Researcher: The target is a PepSY domain-containing protein from Comamonadaceae: MKTLTASRLATAALLALGACSSAFAHGKVECPEHPKAEWRPHTELQQKLEKEGWVVRRMEKTPTCYEVYAKDPQGKRIEAFFDPKTFERVEER

The starting binder is an antibody Fv: VH: QVQLVQSGAEVKKPGASVKVSCKASGYSDNFQEINWVRQAPRQGLEWMGMIAFDFGKTRYAQKFKDRVTMTRDTSTSTVYMELSSLRSEDTAVYYCARVEYPDYYGDIREYWGQGTLVTVSS VL: DIVMTQTPLSLSVTPGQPASISCRSSESLLQGIGPNYLYWYLHKPGQPPQLLIYLVSNRYSGVPDRFSGSGSGTDFTLKISRVEAEDVGVYYCMQNTGFIGTFGGGTKVEIK

A model of the two together, with the target as the first chain:
């Protein structure tokens, strides 16, 4: 069992300075905004994906999404983003 | 077996940049996280950042975020760490470490490069 | 970044005796998703760090069963049930919650 974290909130102001490499390394994905109370547990998403044939390696939170590192059902290694309320996959733009 | 081979030792002047490479030999079908860790003389281990090899996503320690850039070349299985605006306190041995995840609940595999001494002096 | 505070700074241990090293995080590692991403390393001069324990309590391949890890949230412990000469070195806890890693300050273990 793995615990993923919300990063240190104290660095949020410093992240505002950070047009940092992570933002420039990948396109930014934003999911529909939901109040945190409406976020469904990440373990439910993990279970859903595993039933669908995903092999989930790690999950993280972004401000608006669940971020999943996994092999998809076809065995392709991917980074995927999901709406934390509906569990619909959000494509990178 | 996977081996990580780092580029050779470097001597730099203050204000310069250094780019250390870390090349993996051997094939792996697992997720790979490449971490960079340094140790200055008589100091502890210091995590600098990581790059997720398959996607290029990076995370940097707050201390280094304005001076470090990590990149990868998937065609050569190589990652790079570049540290700019060097100071004498950046003199250290720099390590790359590769973490692989065979499955979600399985054992991890971790491999370390041999280390690269970077000396920053006038 | 999460600060990891390690105690003691050093240990001088009679061969065959137990040792215990503590690590405390500035924020709960349970605030993330998944397990506590907490690791223990042994670093000997002239060598890369050696992973001992991953995800709090799992021994890495080849690590003797005299090493054990425990803890949750903010408080973590590495125990060596019987310290041997080969265990000399500097021990570090490390966490990478949210893919942002930090090491503890290290605990030097010596044989007296």
């Amino acid at each position: 069992m793995k615990t993923l974290t919300a990063s240190r909130l104290a660095t949020a102001a410093l992240l505002a300075l950070g047009a940092c490499s992570s933002a420039f390394a990948h396109g930014k994905v934003e999911c529909p905004e939901h109040p945190k109370a409406e976020w469904r547990p990440h373990t439910e998403l993990q279970q859903k994906l595993e039933k669908e044939g995903w092999v989930v390696r790690r999950m993280e939170k972004t401000p608006t999404c669940y971020e999943v590192y996994a092999k998809d059902p076809q065995g392709k290694r991917i980074e995927a983003f999901f709406d934390p309320k509906t569990f619909e996959r959000v494509e990178e733009r | 077996q996977v081996q990580l081979v780092q580029s050779g030792a470097e001597v730099k002047k203050p204000g310069a940049s250094v780019k250390v490479s870390c090349k993996a030999s051997g094939y792996s079908d697992n997720f790979q996280e490449i971490n960079w860790v340094r140790q200055a003389p008589r100091q502890g281990l210091e995590w600098m950042g990581m790059i997720a090899f398959d996607f290029g996503k990076t995370r940097y320690a707050q201390k280094f975020k304005d001076r470090v850039t990590m990149t990868r070349d998937t065609s050569t299985s190589t990652v790079y760490m570049e540290l700019s605006s060097l100071r004498s306190e950046d003199t250290a041995v720099y390590y790359c470490a590769r973490v692989e995840y065979p499955d979600y609940y399985g054992d991890i595999r971790e491999y370390w490069g041999q280390g690269t001494l970077v000396t920053v002096s006038s | 970044d999460i600060v990891m505070t390690q105690t003691p700074l050093s240990l001088s241990v009679t061969p065959g005796q137990p040792a215990s090293i503590s690590c405390r995080s500035s924020e709960s590692l349970l605030q993330g998703i998944g397990p506590n991403y907490l690791y223990w390393y042994l670093h000997k001069p002239g060598q890369p760090p050696q992973l001992l324990i991953y995800l709090v309590s799992n021994r890495y391949s080849g690590v003797p069963d005299r090493f054990s890890g425990s803890g949750s949230g903010t408080d973590f412990t590495l125990k060596i049930s019987r310290v041997e000469a080969e265990d000399v070195g500097v021990y570090y806890c490390m966490q990478n919650t949210g893919f942002i890693g930090t090491f503890g300050g290290g605990t030097k273990v010596e044989i007296k």

Where do they meet?

Modeller: Mostly along the target's strands. All structures and binding effects here are computed, not measured. HC and LC mark the binder's heavy and light chains, each numbered sequentially. HC Phe31 and Phe55 lie around target Tyr69, Ala70 and Arg77, while HC Lys57 pairs with target Glu67 and Glu79. LC Phe99 covers target Arg58, Glu60 and Tyr69, and LC Ile33 sits in a patch formed by target His42, Met59, Glu60, Lys61 and Tyr66.

Researcher: What does HC p.Glu33Phe/p.Tyr101Leu do?

Modeller: It gives a better predicted binder, which becomes the reference for further replacements. In CDR-H1, Glu33 has no stable partner, whereas phenylalanine rests against target Tyr69. In CDR-H3, leucine keeps tyrosine's contact with target Arg57. The added aromatic contact plausibly helps, but the pose shifts and neither replacement is tested alone.

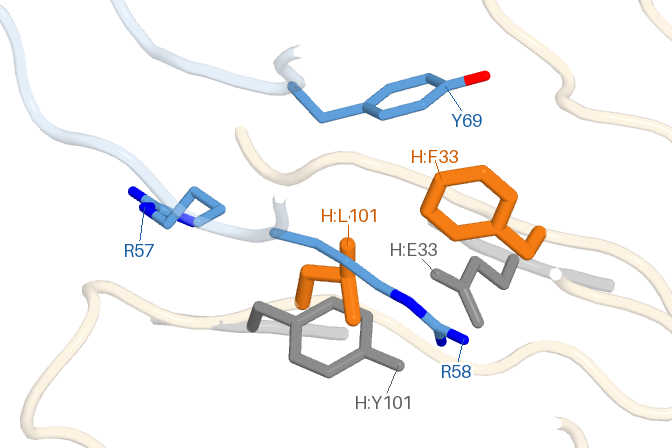
HC p.Glu33Phe/p.Tyr101Leu with target Arg57, Arg58 and Tyr69; old side chains are gray, new ones orange and target residues blue. Only one of the repeated predictions is pictured each time, with dashes for its possible hydrogen bonds; the text goes by what most predictions agree on, which may be fewer bonds.

Researcher: And HC p.Phe55Ala/p.Leu101Trp with LC p.Tyr37Gln?

Modeller: This variant is predicted to bind more weakly, so the reference stays. Alanine in CDR-H2 still touches target Glu79 but cannot reach Tyr69 or Ile78. HC Trp101 contacts target Arg58 instead of Arg57, and LC Gln37 only grazes Arg58. Lost aromatic packing is a likely cause.

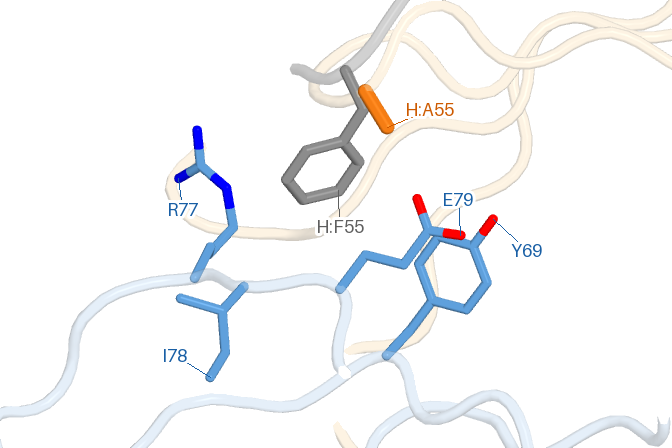
HC p.Phe55Ala with target Tyr69, Arg77, Ile78 and Glu79.

Researcher: What about HC p.Asp103Tyr with LC p.Gly34His?

Modeller: The predicted effect is negative, and neither is kept. HC position 103 trades a faint contact with target Arg57 for packing against Val55, while LC position 34 loses its light touch on target His42. These contacts do not readily explain the decline.

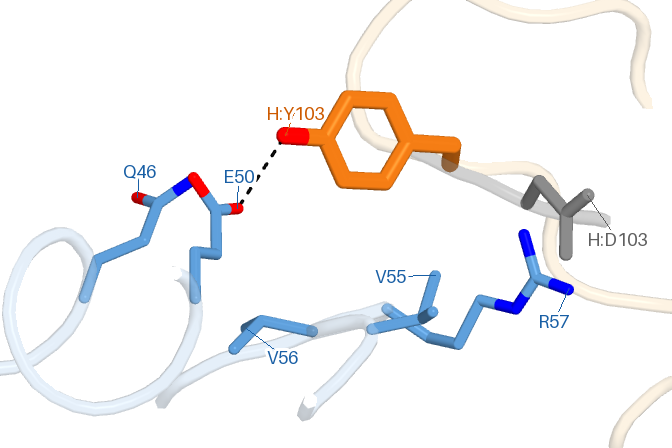
HC p.Asp103Tyr near target Val55, Val56 and Arg57.

Researcher: How does LC p.Phe99Gln fare?

Modeller: It is a poorer predicted binder and is dropped. The CDR-L3 phenylalanine spans target Arg58, Glu60 and Tyr69. Glutamine touches and hydrogen-bonds to Glu60 alone, and the pose moves. A local polar bond apparently cannot make up for the ring's broad coverage.

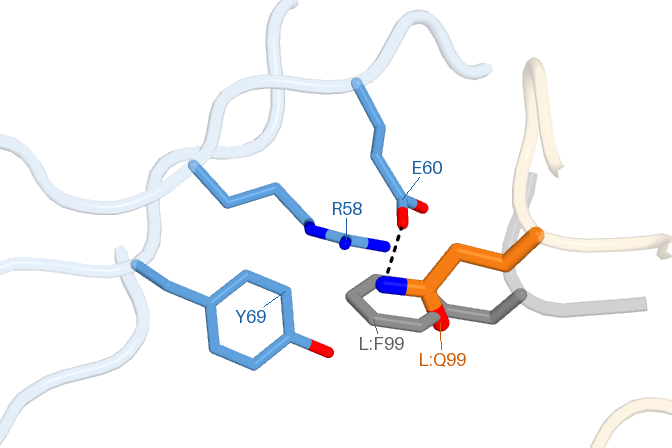
LC p.Phe99Gln with target Arg58, Glu60 and Tyr69.

Researcher: And LC p.Ile33Thr/p.Tyr37Arg/p.Asn96Gln?

Modeller: Predicted binding is about the same, so the reference stands. LC Thr33 occupies isoleucine's patch and adds hydrogen bonds to the backbone of target Met59 and Glu60. LC Arg37 forms a salt bridge with Glu60 but lies near the like-charged target Arg58, with which LC Gln96 keeps only a backbone hydrogen bond. Gains and costs may cancel.

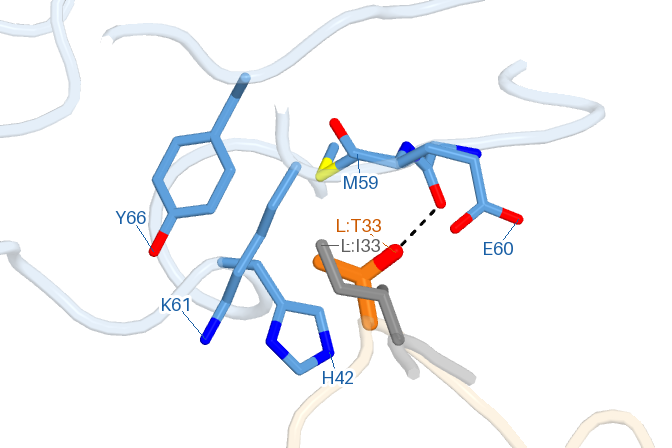
LC p.Ile33Thr with target His42, Met59, Glu60, Lys61 and Tyr66.

Researcher: What happens with HC p.Asp29Tyr/p.Arg59Tyr and LC p.Gly98Asn?

Modeller: The predicted effect is neutral, and none is carried forward. HC Tyr29 keeps the backbone hydrogen bonds to target Lys71 and Arg77 but loses aspartate's salt bridges. HC Tyr59 hydrogen-bonds to target Glu67 and Tyr69, where arginine hardly reaches Glu67, and LC Asn98 adds a backbone hydrogen bond with target Glu60. The new bonds may offset the lost charge pairing.

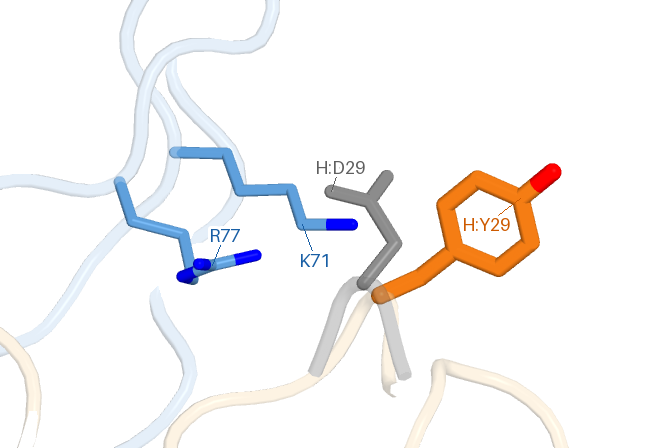
HC p.Asp29Tyr beside target Lys71 and Arg77.

Researcher: What about HC p.Phe31Pro?

Modeller: Expected binding hardly changes, and phenylalanine stays. Its ring touches target Arg57, Tyr69, Ala70, Arg77 and Ile78, while proline retains only Arg77. HC Asp29 also loses bonds, but HC Ser28 and Asn30 gain hydrogen bonds to target Arg77 and Arg57, respectively, so the loop may compensate.

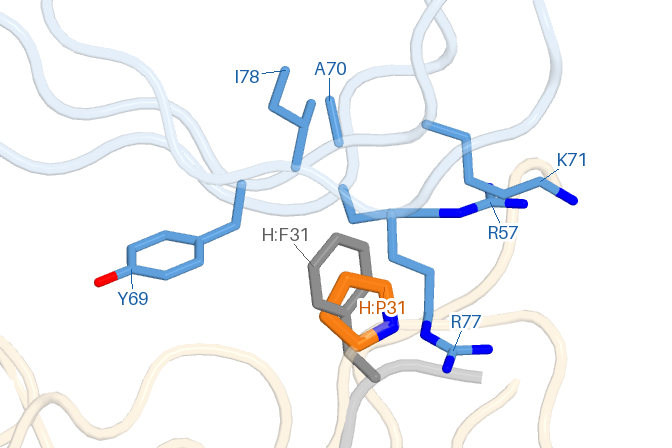
HC p.Phe31Pro with target Arg57, Tyr69, Ala70 and Arg77.

Researcher: And HC p.Lys57Arg with LC p.Ile33Val/p.Gly98Gln?

Modeller: This variant is expected to be a stronger binder and becomes the reference. In CDR-H2, lysine pairs with target Glu67 and Glu79. Arginine pairs with Glu79 and Glu92, lies against Phe81 and hydrogen-bonds to the Gly27 backbone, a setting that seems to suit its broad, flat charged group. LC Val33 keeps isoleucine's partners, and LC Gln98 gains a backbone hydrogen bond with target Glu60. This comparison cannot divide the credit.

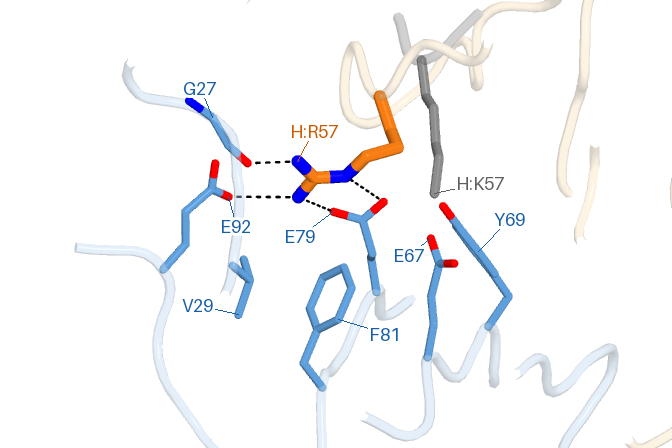
HC p.Lys57Arg with target Gly27, Glu67, Glu79, Phe81 and Glu92.

Researcher: How does HC p.Phe33Ala/p.Phe55Leu compare?

Modeller: It is predicted to bind far more weakly and is set aside. HC Ala33 loses target Tyr69, while HC Leu55 keeps Tyr69 and Ile78 but gives up Arg77 and Glu79. The pose shifts, and HC Arg57 leaves target Phe81. Removing both rings probably undermines the heavy chain's seating.

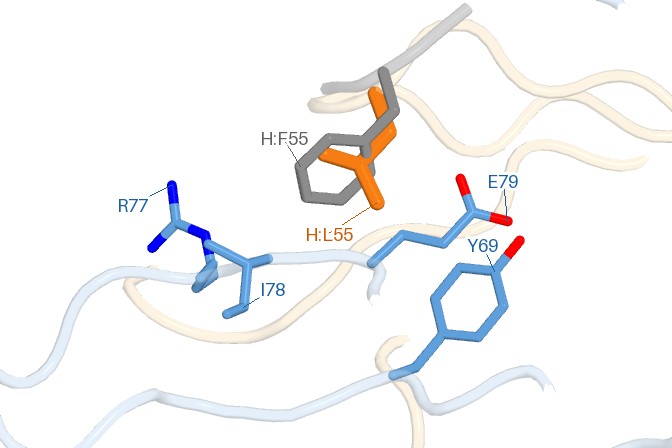
HC p.Phe55Leu with target Tyr69, Arg77, Ile78 and Glu79.

Researcher: What does HC p.Phe55Lys/p.Arg57His give?

Modeller: A much poorer predicted binder, so the reference holds. HC Lys55 abandons target Tyr69, Arg77 and Ile78, pairing with Glu92 but approaching the positive Arg89. HC His57 has hydrogen bonds to target Glu79 and Glu92 in place of salt bridges. Lost packing and less favorable charges could both contribute.

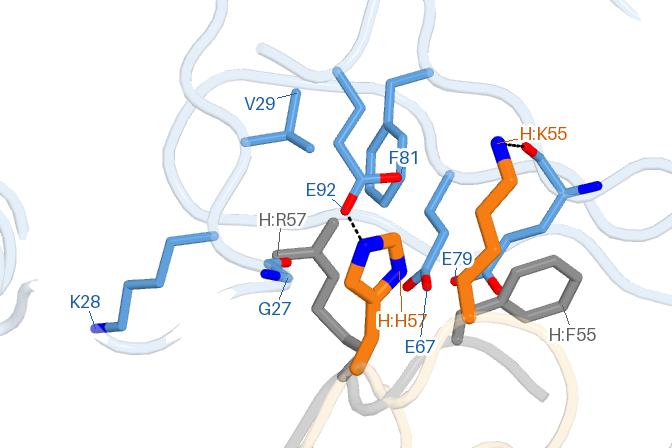
HC p.Phe55Lys/p.Arg57His with target Gly27, Glu79, Phe81 and Glu92.

Researcher: And LC p.Val33Phe?

Modeller: Predicted binding is essentially unchanged, so valine remains. The ring meets the same target patch, including Met59 and Tyr66, and LC Gln98 gains packing against target Glu60. The patch seems to tolerate a ring without rewarding it.

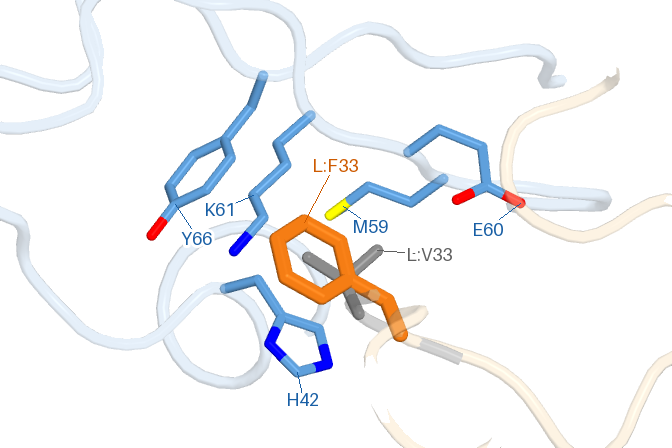
LC p.Val33Phe with target His42, Met59, Glu60, Lys61 and Tyr66.

Researcher: What about HC p.Phe31Ile/p.Leu101Lys with LC p.Val33Asn?

Modeller: The predicted effect is strongly negative, and the variant is discarded. It cannot be placed reliably on the target, so its contacts are unknown. HC position 31 loses its ring, lysine brings positive charge where leucine meets target Arg57, and LC position 33 turns polar, but blaming any of these is conjecture.

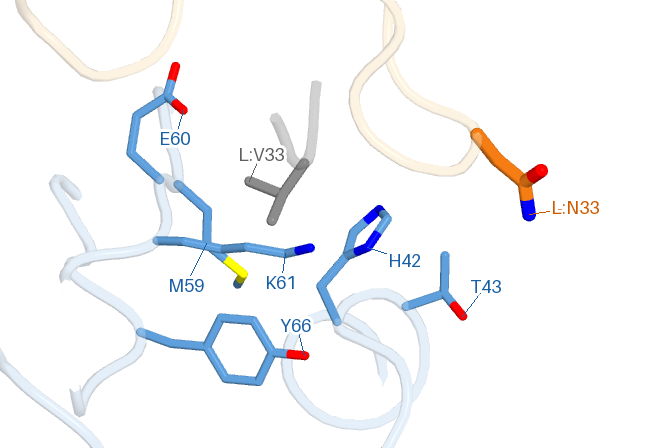
LC p.Val33Asn, overlaid on the reference pose, with target His42, Met59 and Tyr66.

Researcher: How does HC p.Arg59Asn fare?

Modeller: It is expected to bind about as well, and arginine is retained. Asparagine loses the salt bridge to target Glu67 and finds no lasting partner, which suggests that this bridge contributes little overall.

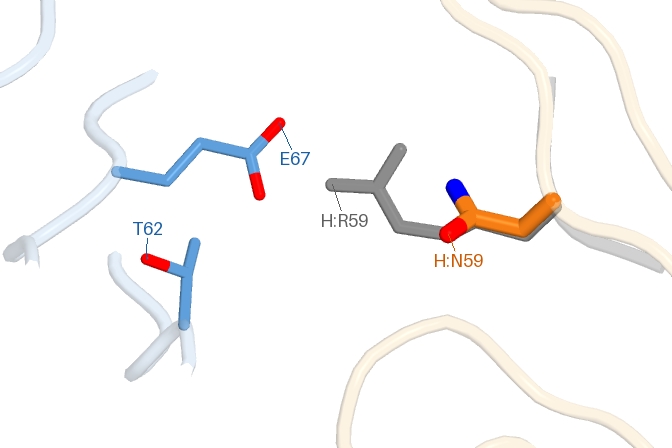
HC p.Arg59Asn near target Thr62 and Glu67.

Researcher: And HC p.Phe55Met?

Modeller: That is expected to be a weaker binder, so phenylalanine stays. Methionine keeps target Ile78 and Glu79 but loses Tyr69 and Arg77. As a lone replacement, it suggests that hydrophobicity is not enough here and that the ring's shape matters.

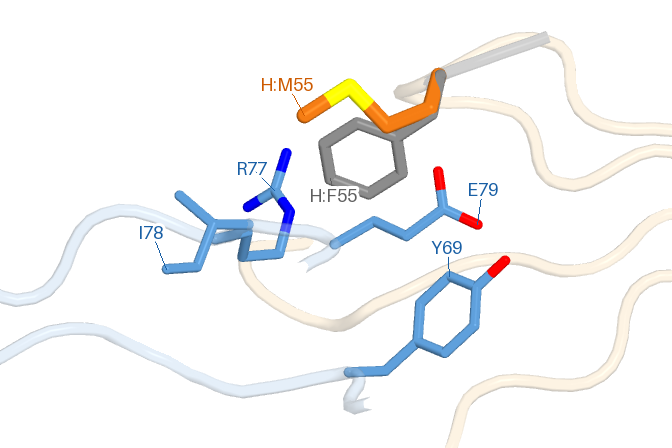
HC p.Phe55Met with target Tyr69, Arg77, Ile78 and Glu79.

Researcher: What does LC p.Val33Ile do?

Modeller: The variant is predicted to bind more tightly and becomes the reference, restoring the starting residue. Isoleucine touches the same target residues as valine, and LC Gln98 loses its backbone hydrogen bond with target Glu60, so the contacts do not explain the gain. The extra carbon may fill the patch more snugly.

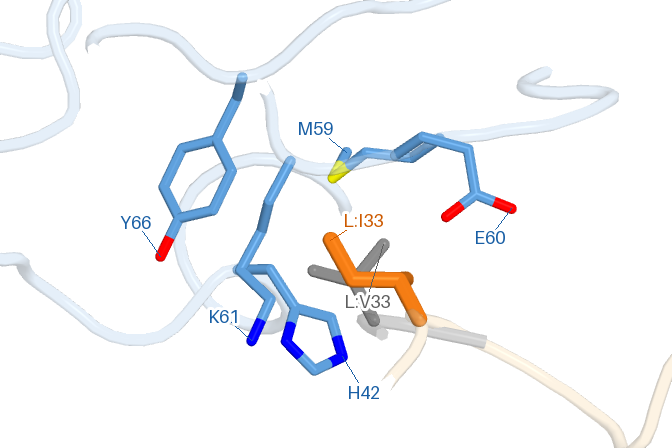
LC p.Val33Ile with target His42, Met59, Glu60, Lys61 and Tyr66.

Researcher: And HC p.Arg57Lys/p.Pro102Leu with LC p.Ile33Phe?

Modeller: This is a far poorer predicted binder, and none is kept. HC Lys57 pairs with target Glu67 and Glu79, forfeiting Gly27, Phe81 and Glu92. HC Leu102 keeps proline's backbone hydrogen bond to target Arg57, and LC Phe33 keeps its patch, but LC Gln31 and Asn96 lose hydrogen bonds and HC Arg59 its salt bridge. The cost may be shared among the replacements.

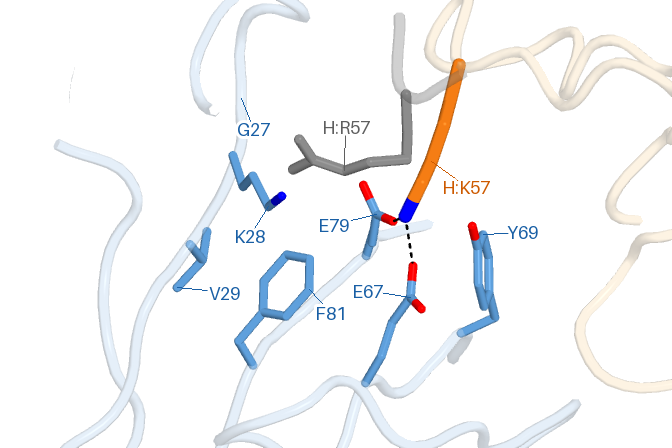
HC p.Arg57Lys with target Gly27, Glu67, Glu79 and Phe81.

Researcher: Which design ranks highest overall?

Modeller: The one carrying HC p.Glu33Phe/p.Lys57Arg/p.Tyr101Leu and LC p.Gly98Gln. It is a far better predicted binder than the start, with a confidently modelled interface: VH: QVQLVQSGAEVKKPGASVKVSCKASGYSDNFQFINWVRQAPRQGLEWMGMIAFDFGRTRYAQKFKDRVTMTRDTSTSTVYMELSSLRSEDTAVYYCARVELPDYYGDIREYWGQGTLVTVSS VL: DIVMTQTPLSLSVTPGQPASISCRSSESLLQGIGPNYLYWYLHKPGQPPQLLIYLVSNRYSGVPDRFSGSGSGTDFTLKISRVEAEDVGVYYCMQNTQFIGTFGGGTKVEIK

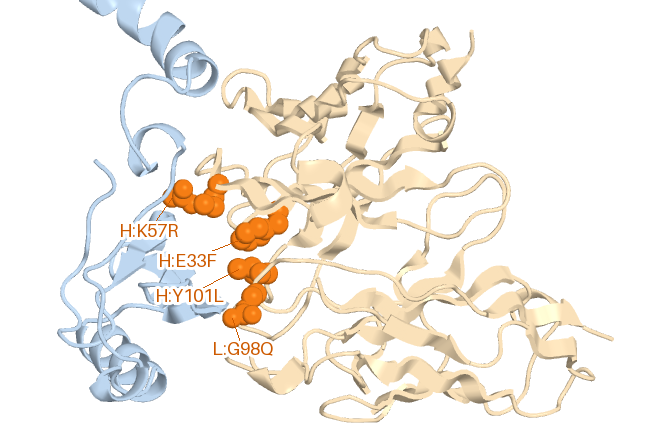
The final complex, with the target pale blue, the binder pale orange and side chains that differ from the start as orange spheres.

Researcher: What does this target want from a binder?

Modeller: The predictions favor aromatic rings around target Tyr69. Single replacements support HC Phe55 and LC Phe99, while HC Phe33 is supported only in combinations. So is HC Arg57, which reaches target Glu79, Phe81 and Glu92. At LC position 33, beside target Met59 and Tyr66, isoleucine is favored over valine, and a ring brings no advantage. HC Leu101 lies against target Arg57 and Arg58, and HC Asp29 and Asp54 complement target Arg77, though their individual worth is untested.

HC positions 31 and 59 look more tolerant. The predictions argue against small, flexible or polar side chains at HC position 55, and against trading the broad ring at LC position 99 for a local hydrogen bond.